# Substitutions in an antibody Fv against a bacterial AMIN domain-containing protein

The surface this antibody covers lies toward the C-terminal end of the target sequence, which comes from a bacterial AMIN domain-containing protein. Its strands present leucine and isoleucine side chains alongside charged ones, and the adjoining loops mix prolines with polar residues. All structures and outcomes here are computed, and none is an experimental measurement.

Target sequence: MILSATLSLLILISTGQSPPATVSPITFKNETPIPVLVQVKSIFNGQLLRDRPYLIKPGETSPPIQIPGTKSVSISDSKSPRPLVQIPLPQTNEELLIAIVGTEKSMKLELRKPTN

Starting Fv: VH: EVQLQESGPSLVKPSQTLSLTCSVTGDSVTSHSWSWIRKFPGNKLEYMGYIDPSGGTFYHPSLKSRISITRDTSKNQYYLQLNSVTTEDTATYYCARLNGRYWGQGTSVTVSS VL: DIVLTQSPATLSVTPGDSVSLSCRASQSVGLNLHWYQQKSHESPRLLIKYAFLTISGIPSRFSGSGSGTDFTLSINSVETEDFGMYFCQQSYSKLYTFGGGTKLEIK

Structure prediction before any mutation:
Amino acid sequence: MILSATLSLLILISTGQSPPATVSPITFKNETPIPVLVQVKSIFNGQLLRDRPYLIKPGETSPPIQIPGTKSVSISDSKSPRPLVQIPLPQTNEELLIAIVGTEKSMKLELRKPTN
Amino acid sequence: EVQLQESGPSLVKPSQTLSLTCSVTGDSVTSHSWSWIRKFPGNKLEYMGYIDPSGGTFYHPSLKSRISITRDTSKNQYYLQLNSVTTEDTATYYCARLNGRYWGQGTSVTVSS
Amino acid sequence: DIVLTQSPATLSVTPGDSVSLSCRASQSVGLNLHWYQQKSHESPRLLIKYAFLTISGIPSRFSGSGSGTDFTLSINSVETEDFGMYFCQQSYSKLYTFGGGTKLEIK
């Protein structure tokens, strides 16, 4: 079961798993004109963890996502389950703010933090 | 805006110690990791080492016996010392935030008799 | 040490051409591969972090791709201001390393 950053630590403890050494948050900002669904998955200790999908309206930002392991993200139009973007996410100790930019046909990811 | 500026000698004699200062403005020297990088003649770049927020350091293994990176939080500066230099240490020296976003302008150092 | 091998060493092009610069790592670095541009008498400028994430203010003609050991920096329609050196850099290990660079020059 995959939950928000604060709940993820509590679930790891309740299952008897050690807290991960570092879980830096990743946040997505929707800079496209359409609502999108964002879902992060990870492989951690050989197990697939899936976060809940987040609906992000144009101009809005997801909650910080702090799940352990090797992560990937799927981004879809809110009206369709087919992903528009399905890519891996970096393994890093840096907090990241990633912008979803472009249009439905040209959707890309850009880094906003930690550029400051 | 974050800015970095190297200062120090442009000419050092072999066997002496090279000492450089990086002055940081717009950010705290204790809030990030800060690095020294050099570019040799022929355009080869080398990370020399860095200092982290806790004051811990990491050094390139080939330099470990003669390099020291330190900081002064009251001046918001960090420093490079490289002992026992040879002509092979001739390079442009840069200070940079470890994430690669901010660099100083570079300072040319020649090691020559 | 993780060795990064960039090819070609020199790439001669006419403005308007589209080009691809290669970086190959001696072992997997995941997505911990970054691209820099360095023009004569300037400091390196970060273009791409984590293989494909562009830096704010970098022109959209620059893009990155790859993971693991094989990485590409692409420049769509080279402009005269793009000529200079390009370096890849890995941050997978504590010992950060740079590639040997690719010189992009006017034909």

Binder residues are marked HC for the heavy chain or LC for the light chain. Numbering runs sequentially along each chain rather than following an antibody scheme.

The light chain supplies most of the starting interface, through CDR-L1, CDR-L2 and the framework residue LC K49, which forms a salt bridge with target E94. Each variant is built on and compared with the parent, meaning the best design so far.

## LC L31→Y and LC T54→H

LC L31, in CDR-L1, rests against target P88, L89 and P90. LC T54, in CDR-L2, shares a backbone-to-backbone hydrogen bond with target L111. With both replaced, predicted binding is greatly reduced, and the pair is dropped.

The variant cannot be placed reliably on the target, so its contacts are unknown. Tyrosine may be too bulky for the leucine's place, but either substitution could be responsible.

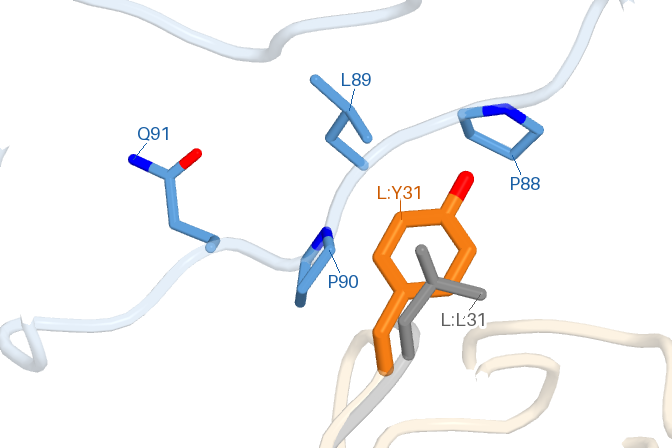
LC L31→Y beside target P88, L89, P90 and Q91, with the old side chain gray, the new one orange and target residues blue. Each close-up shows one of several predicted models, with close polar atoms joined by dashes; the discussion ignores those that don't recur across predictions.

## LC T54→L

Here only LC T54, the backbone partner of target L111, is replaced. Predicted binding is essentially unchanged, and the parent stays.

Leucine keeps the hydrogen bond and adds packing against target E110, while HC Y102 picks up target N116. A main-chain bond needs no particular side chain, which probably explains the tolerance.

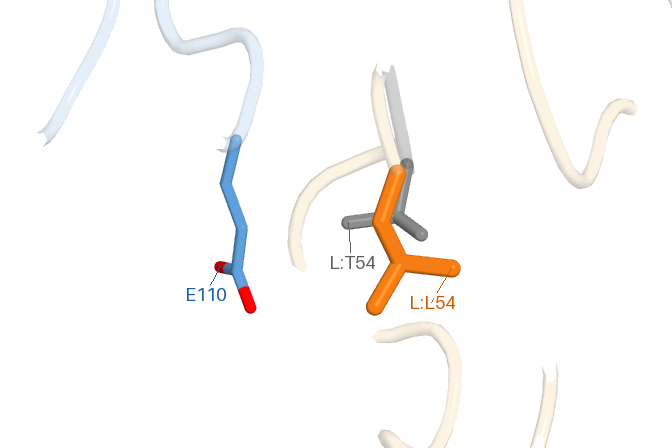
LC T54→L next to target E110.

## LC L53→V

LC L53, in CDR-L2, sits on a hydrophobic patch formed by target I98, L109 and L111. Valine is computed to be strongly unfavorable and is not kept.

No dependable binding arrangement emerges. Valine is also nonpolar, but it is shorter and branches closer to the backbone, so it may fail to reach the patch.

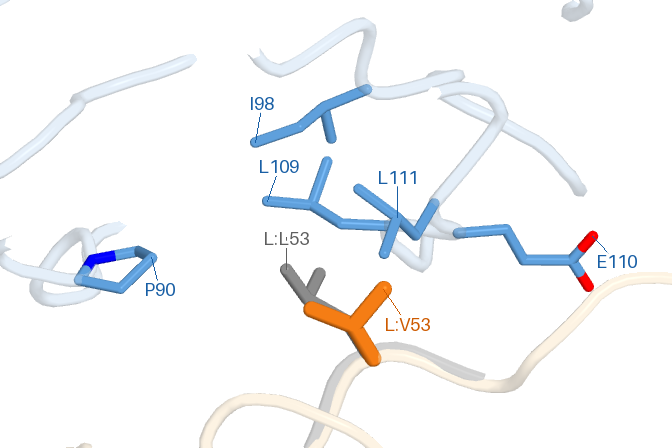
LC L53→V overlaid on the parent's pose, with target P90, I98, L109, E110 and L111.

## LC Y50→L

In CDR-L2, LC Y50 lies against target P90 and T92 and hydrogen-bonds to T92 and E94. Leucine is expected to hurt binding badly, so tyrosine remains.

The modelled complex is too uncertain to read. Leucine has neither a flat ring nor a hydroxyl, and this partly polar loop probably suits a residue with both.

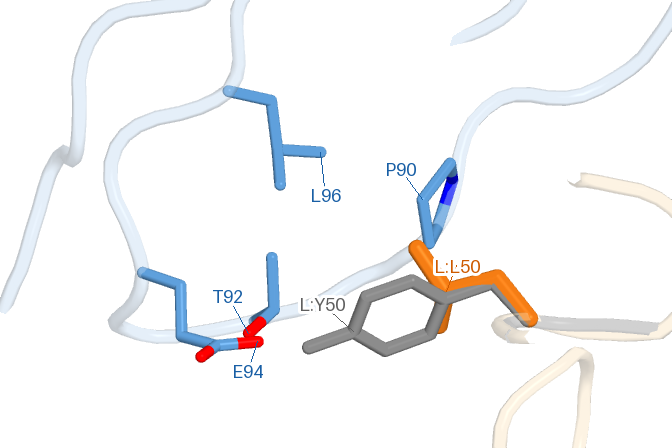
LC Y50→L overlaid on the parent's pose, with target P90, T92, E94 and L96.

## LC L31→P

Proline replaces the leucine that covers target P88, L89 and P90. Predicted binding falls sharply, and the variant is set aside.

There is no trustworthy pose to inspect. Proline has less reach than leucine and restricts the backbone, so it may both lose the packing and distort CDR-L1.

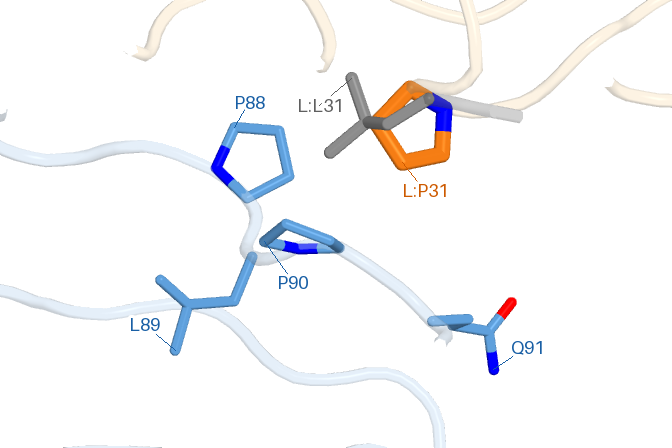
LC L31→P beside target P88, L89, P90 and Q91.

## HC Y102→N

HC Y102, in CDR-H3, hydrogen-bonds to the backbone of target T115. Asparagine leaves predicted binding about where it was, and the parent is retained.

The new residue makes no consistent contact with the target. That suggests the tyrosine's bond, near the end of the target chain, contributes little.

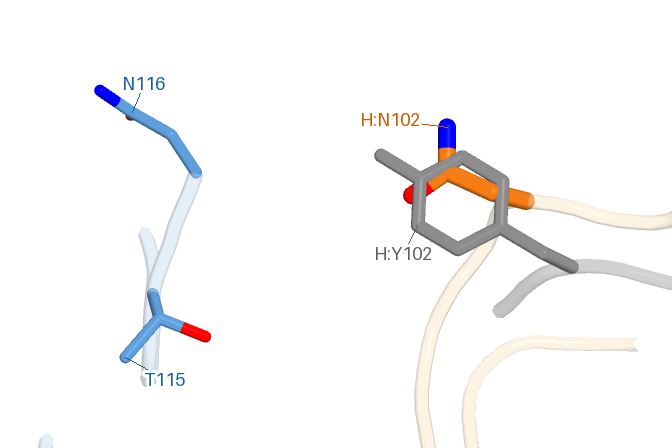
HC Y102→N near target T115 and N116.

## HC R101→W

HC R101, also in CDR-H3, only grazes target T115. With tryptophan, predicted binding is greatly improved, and this variant becomes the parent.

HC W101 lies across target L111, R112, K113 and P114 and hydrogen-bonds to E94. Elsewhere, HC Y102 gains packing with target K113, and LC L53 loses touch with target I98. The broad indole probably helps by covering nonpolar surface, including the carbon stems of the basic residues. Removing a positive charge near those residues may also contribute.

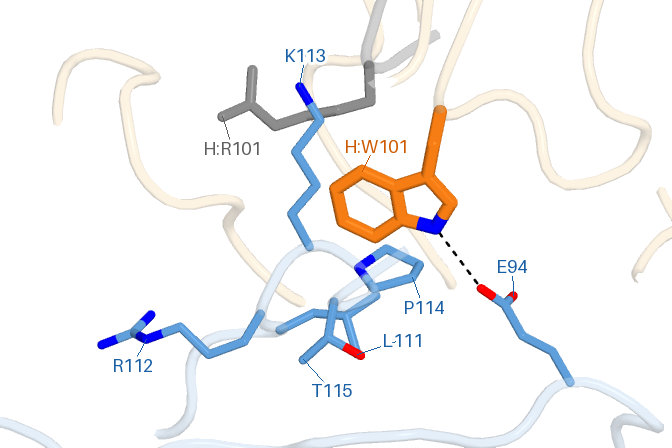
HC R101→W among target E94, L111, R112, K113, P114 and T115.

## LC L53→V in the presence of HC W101

In this parent, LC L53 contacts target L109 and L111. Shortening it to valine again reduces predicted binding severely, and leucine stays.

The Fv has no well-defined placement. The tryptophan's added contacts apparently cannot make up for what leucine provides on the strand.

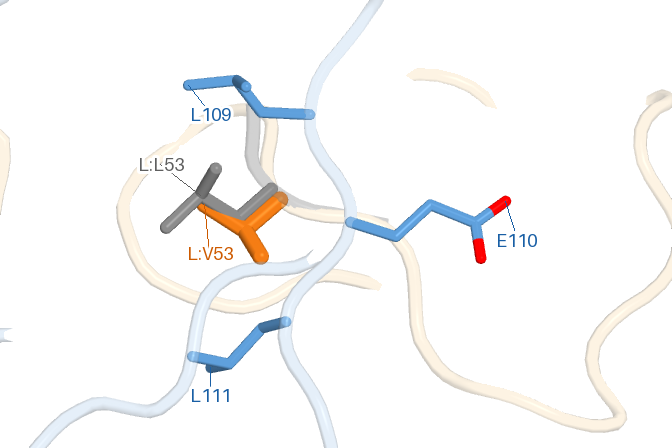
LC L53→V superimposed on the parent's pose, with target L109, E110 and L111.

## HC N99→D and LC T54→L

HC N99, in CDR-H3, hydrogen-bonds to target E94 in the parent, while LC T54 pairs with the backbone of target L111. Together the substitutions are computed to be favorable, and both are carried forward.

LC L54 keeps the backbone bond and meets target E110, and LC I55 regains packing against target L111. HC D99 only brushes target E94 and P114, and HC W101 loses its bond to E94. Better packing may outweigh the lost bonds, but the contacts do not settle the matter. LC T54→L alone is neutral in the starting design and HC N99→D is not tested alone, so the credit belongs to the pair.

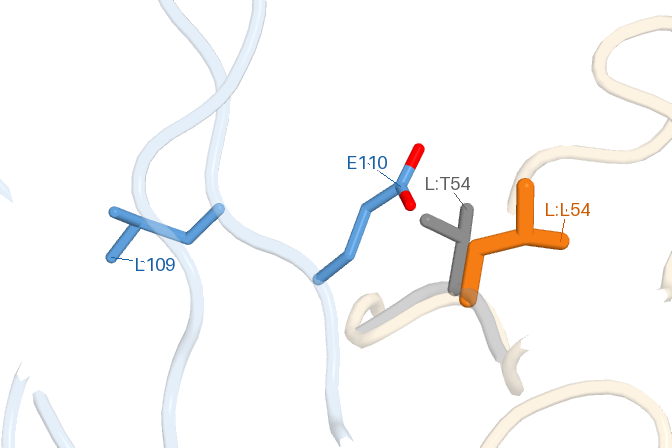
LC T54→L beside target L109 and E110.

## LC Y50→N and LC L54→I

LC Y50 now touches target P90, T92 and L96 and hydrogen-bonds to T92 and E94. LC L54 contacts target E110 and the backbone of L111. The combination brings a large reduction in predicted binding and is discarded.

LC N50 retains only the contact with target P90. LC I54 preserves the leucine's contacts, though LC L53 loses target E110. Loss of the tyrosine looks the likelier cause, but this variant does not separate the two.

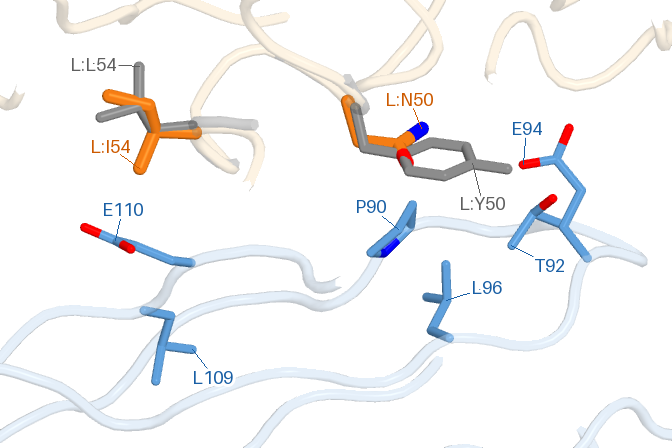
LC Y50→N and LC L54→I with target P90, T92, E94, L96, L109 and E110.

## LC F52→Y

LC F52, in CDR-L2, leans on target I87. Adding a hydroxyl to its ring is expected to help binding, and the variant becomes the parent.

LC Y52 still meets target I87, reaches L109 as well, and hydrogen-bonds to the backbone of P88. The likely advantage is that it keeps the aromatic packing while giving a nearby backbone carbonyl a partner.

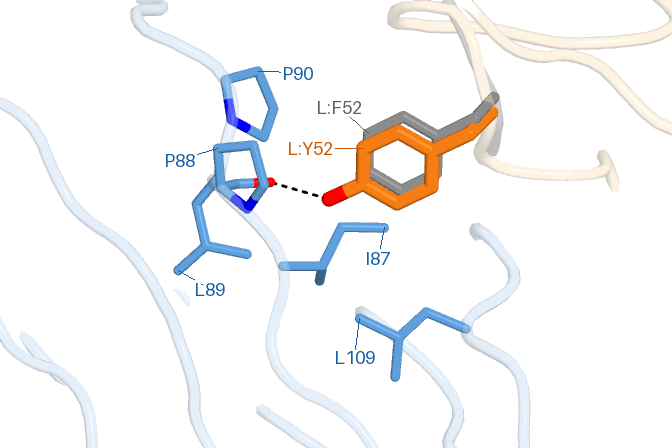
LC F52→Y with target I87, P88, L89, P90 and L109.

## LC S56→Y

In the parent, LC S56 of CDR-L2 makes a main-chain hydrogen bond with the backbone of target L111. Tyrosine makes no appreciable difference to predicted binding, so serine stays.

The bond persists and the ring settles against target R112. That extra contact may be too exposed to solvent to add much.

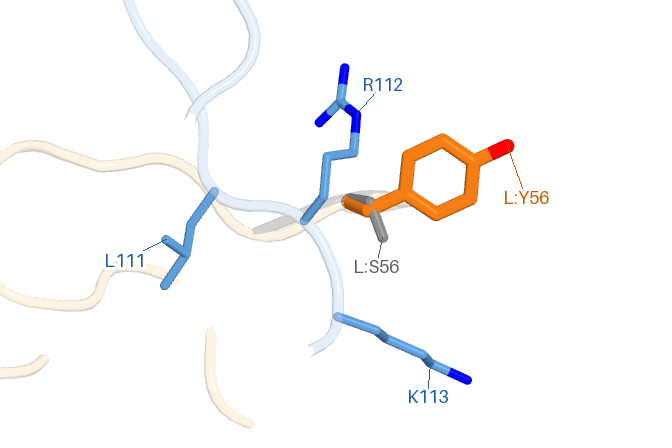
LC S56→Y near target L111, R112 and K113.

## LC Y50→L in the presence of LC Y52

LC Y50 still covers target P90, T92 and L96, with hydrogen bonds to T92 and E94. Leucine is computed to be highly unfavorable here too and is rejected.

It touches target P90 and L96 but makes neither hydrogen bond. LC L31 also loses target L89, and HC D99 sits close to the like-charged target E94. Since leucine twice fails to stand in for tyrosine, nonpolar packing alone seems insufficient here.

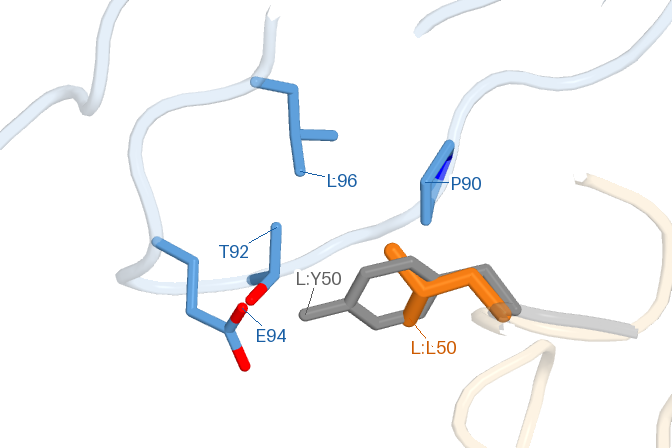
LC Y50→L facing target P90, T92, E94 and L96.

## LC N32→D and LC L54→I

LC N32, in CDR-L1, hydrogen-bonds to the backbone of target Q91, and LC L54 engages target E110 and L111. Predicted binding is reduced, and neither substitution is kept.

LC D32 makes only marginal contact with target Q91, plausibly because aspartate lacks the amide's hydrogen-bond donor. LC I54 holds the leucine's contacts, but LC L53 loses target E110, and HC D99 lies near the negative charge of target E94. Either substitution could contribute to the decline.

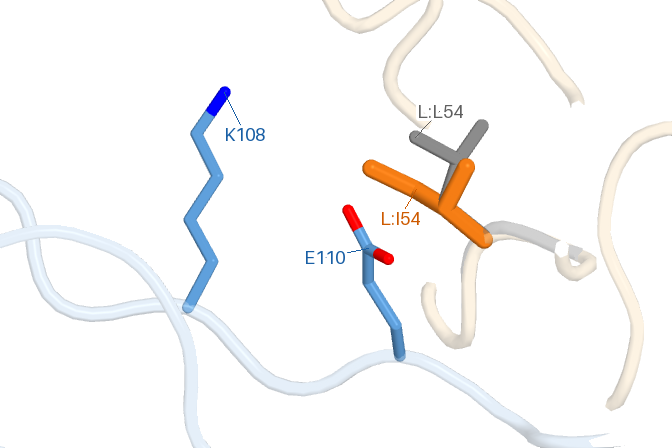
LC L54→I beside target K108 and E110.

## LC L54→Q

Glutamine replaces the leucine that rests on target E110 and bonds to the backbone of L111. The substitution is expected to hurt binding, and the parent stands.

LC Q54 keeps the backbone bond and gains a hydrogen bond to target K108. However, LC L53 loses target E110, and LC S56 loses its bond to target L111. Polarity alone is an unlikely explanation, since threonine matches leucine in the starting design. More probably, the long side chain shifts the loop at its neighbors' expense.

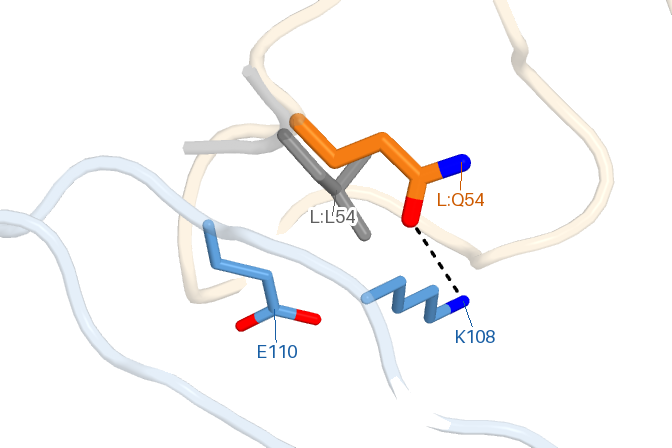
LC L54→Q beside target K108 and E110.

## What this target wants from a binder

The best design overall carries HC N99→D, HC R101→W, LC F52→Y and LC T54→L. Its predicted binding is greatly improved over the start, and its interface is modelled with confidence.

Final Fv: VH: EVQLQESGPSLVKPSQTLSLTCSVTGDSVTSHSWSWIRKFPGNKLEYMGYIDPSGGTFYHPSLKSRISITRDTSKNQYYLQLNSVTTEDTATYYCARLDGWYWGQGTSVTVSS VL: DIVLTQSPATLSVTPGDSVSLSCRASQSVGLNLHWYQQKSHESPRLLIKYAYLLISGIPSRFSGSGSGTDFTLSINSVETEDFGMYFCQQSYSKLYTFGGGTKLEIK

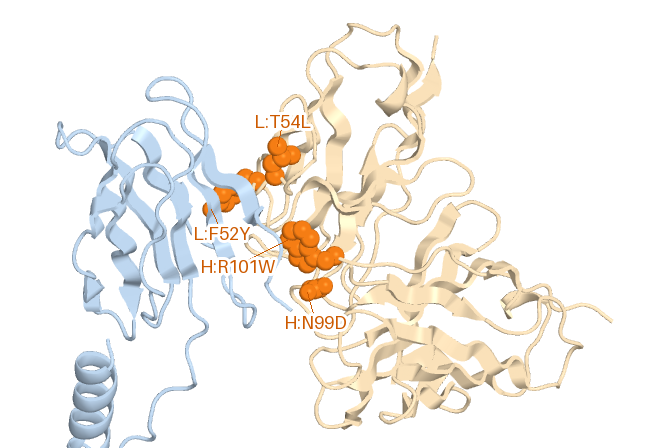
The whole final complex, with the target pale blue, the binder pale orange and side chains that differ from the start as orange spheres.

The predictions favor an interface centered on CDR-L2 and reinforced by tryptophan at HC 101, which covers target L111 through P114. They favor tyrosine at LC 50, for packing and hydrogen bonds around target T92 and E94, and at LC 52, where it reaches the backbone of target P88. Leucine suits LC 53 on the hydrophobic strands and LC 31 against target P88 through P90.

Around this core, the best design keeps asparagine at LC 32 for the backbone of target Q91. It also keeps the LC K49 salt bridge and the packing of LC I55, although neither is tested by substitution. LC 54 and LC 56 bond through their backbones to target L111, and leucine at LC 54 is favored in combination with aspartate at HC 99. LC 56 and HC 102 tolerate the substitutions tried.

The predictions argue against shortening LC L53, removing the ring and hydroxyl of LC Y50, and placing proline at LC 31 or glutamine at LC 54. On this surface, a new contact seems most useful when it leaves the packing and backbone bonds of CDR-L2 largely in place.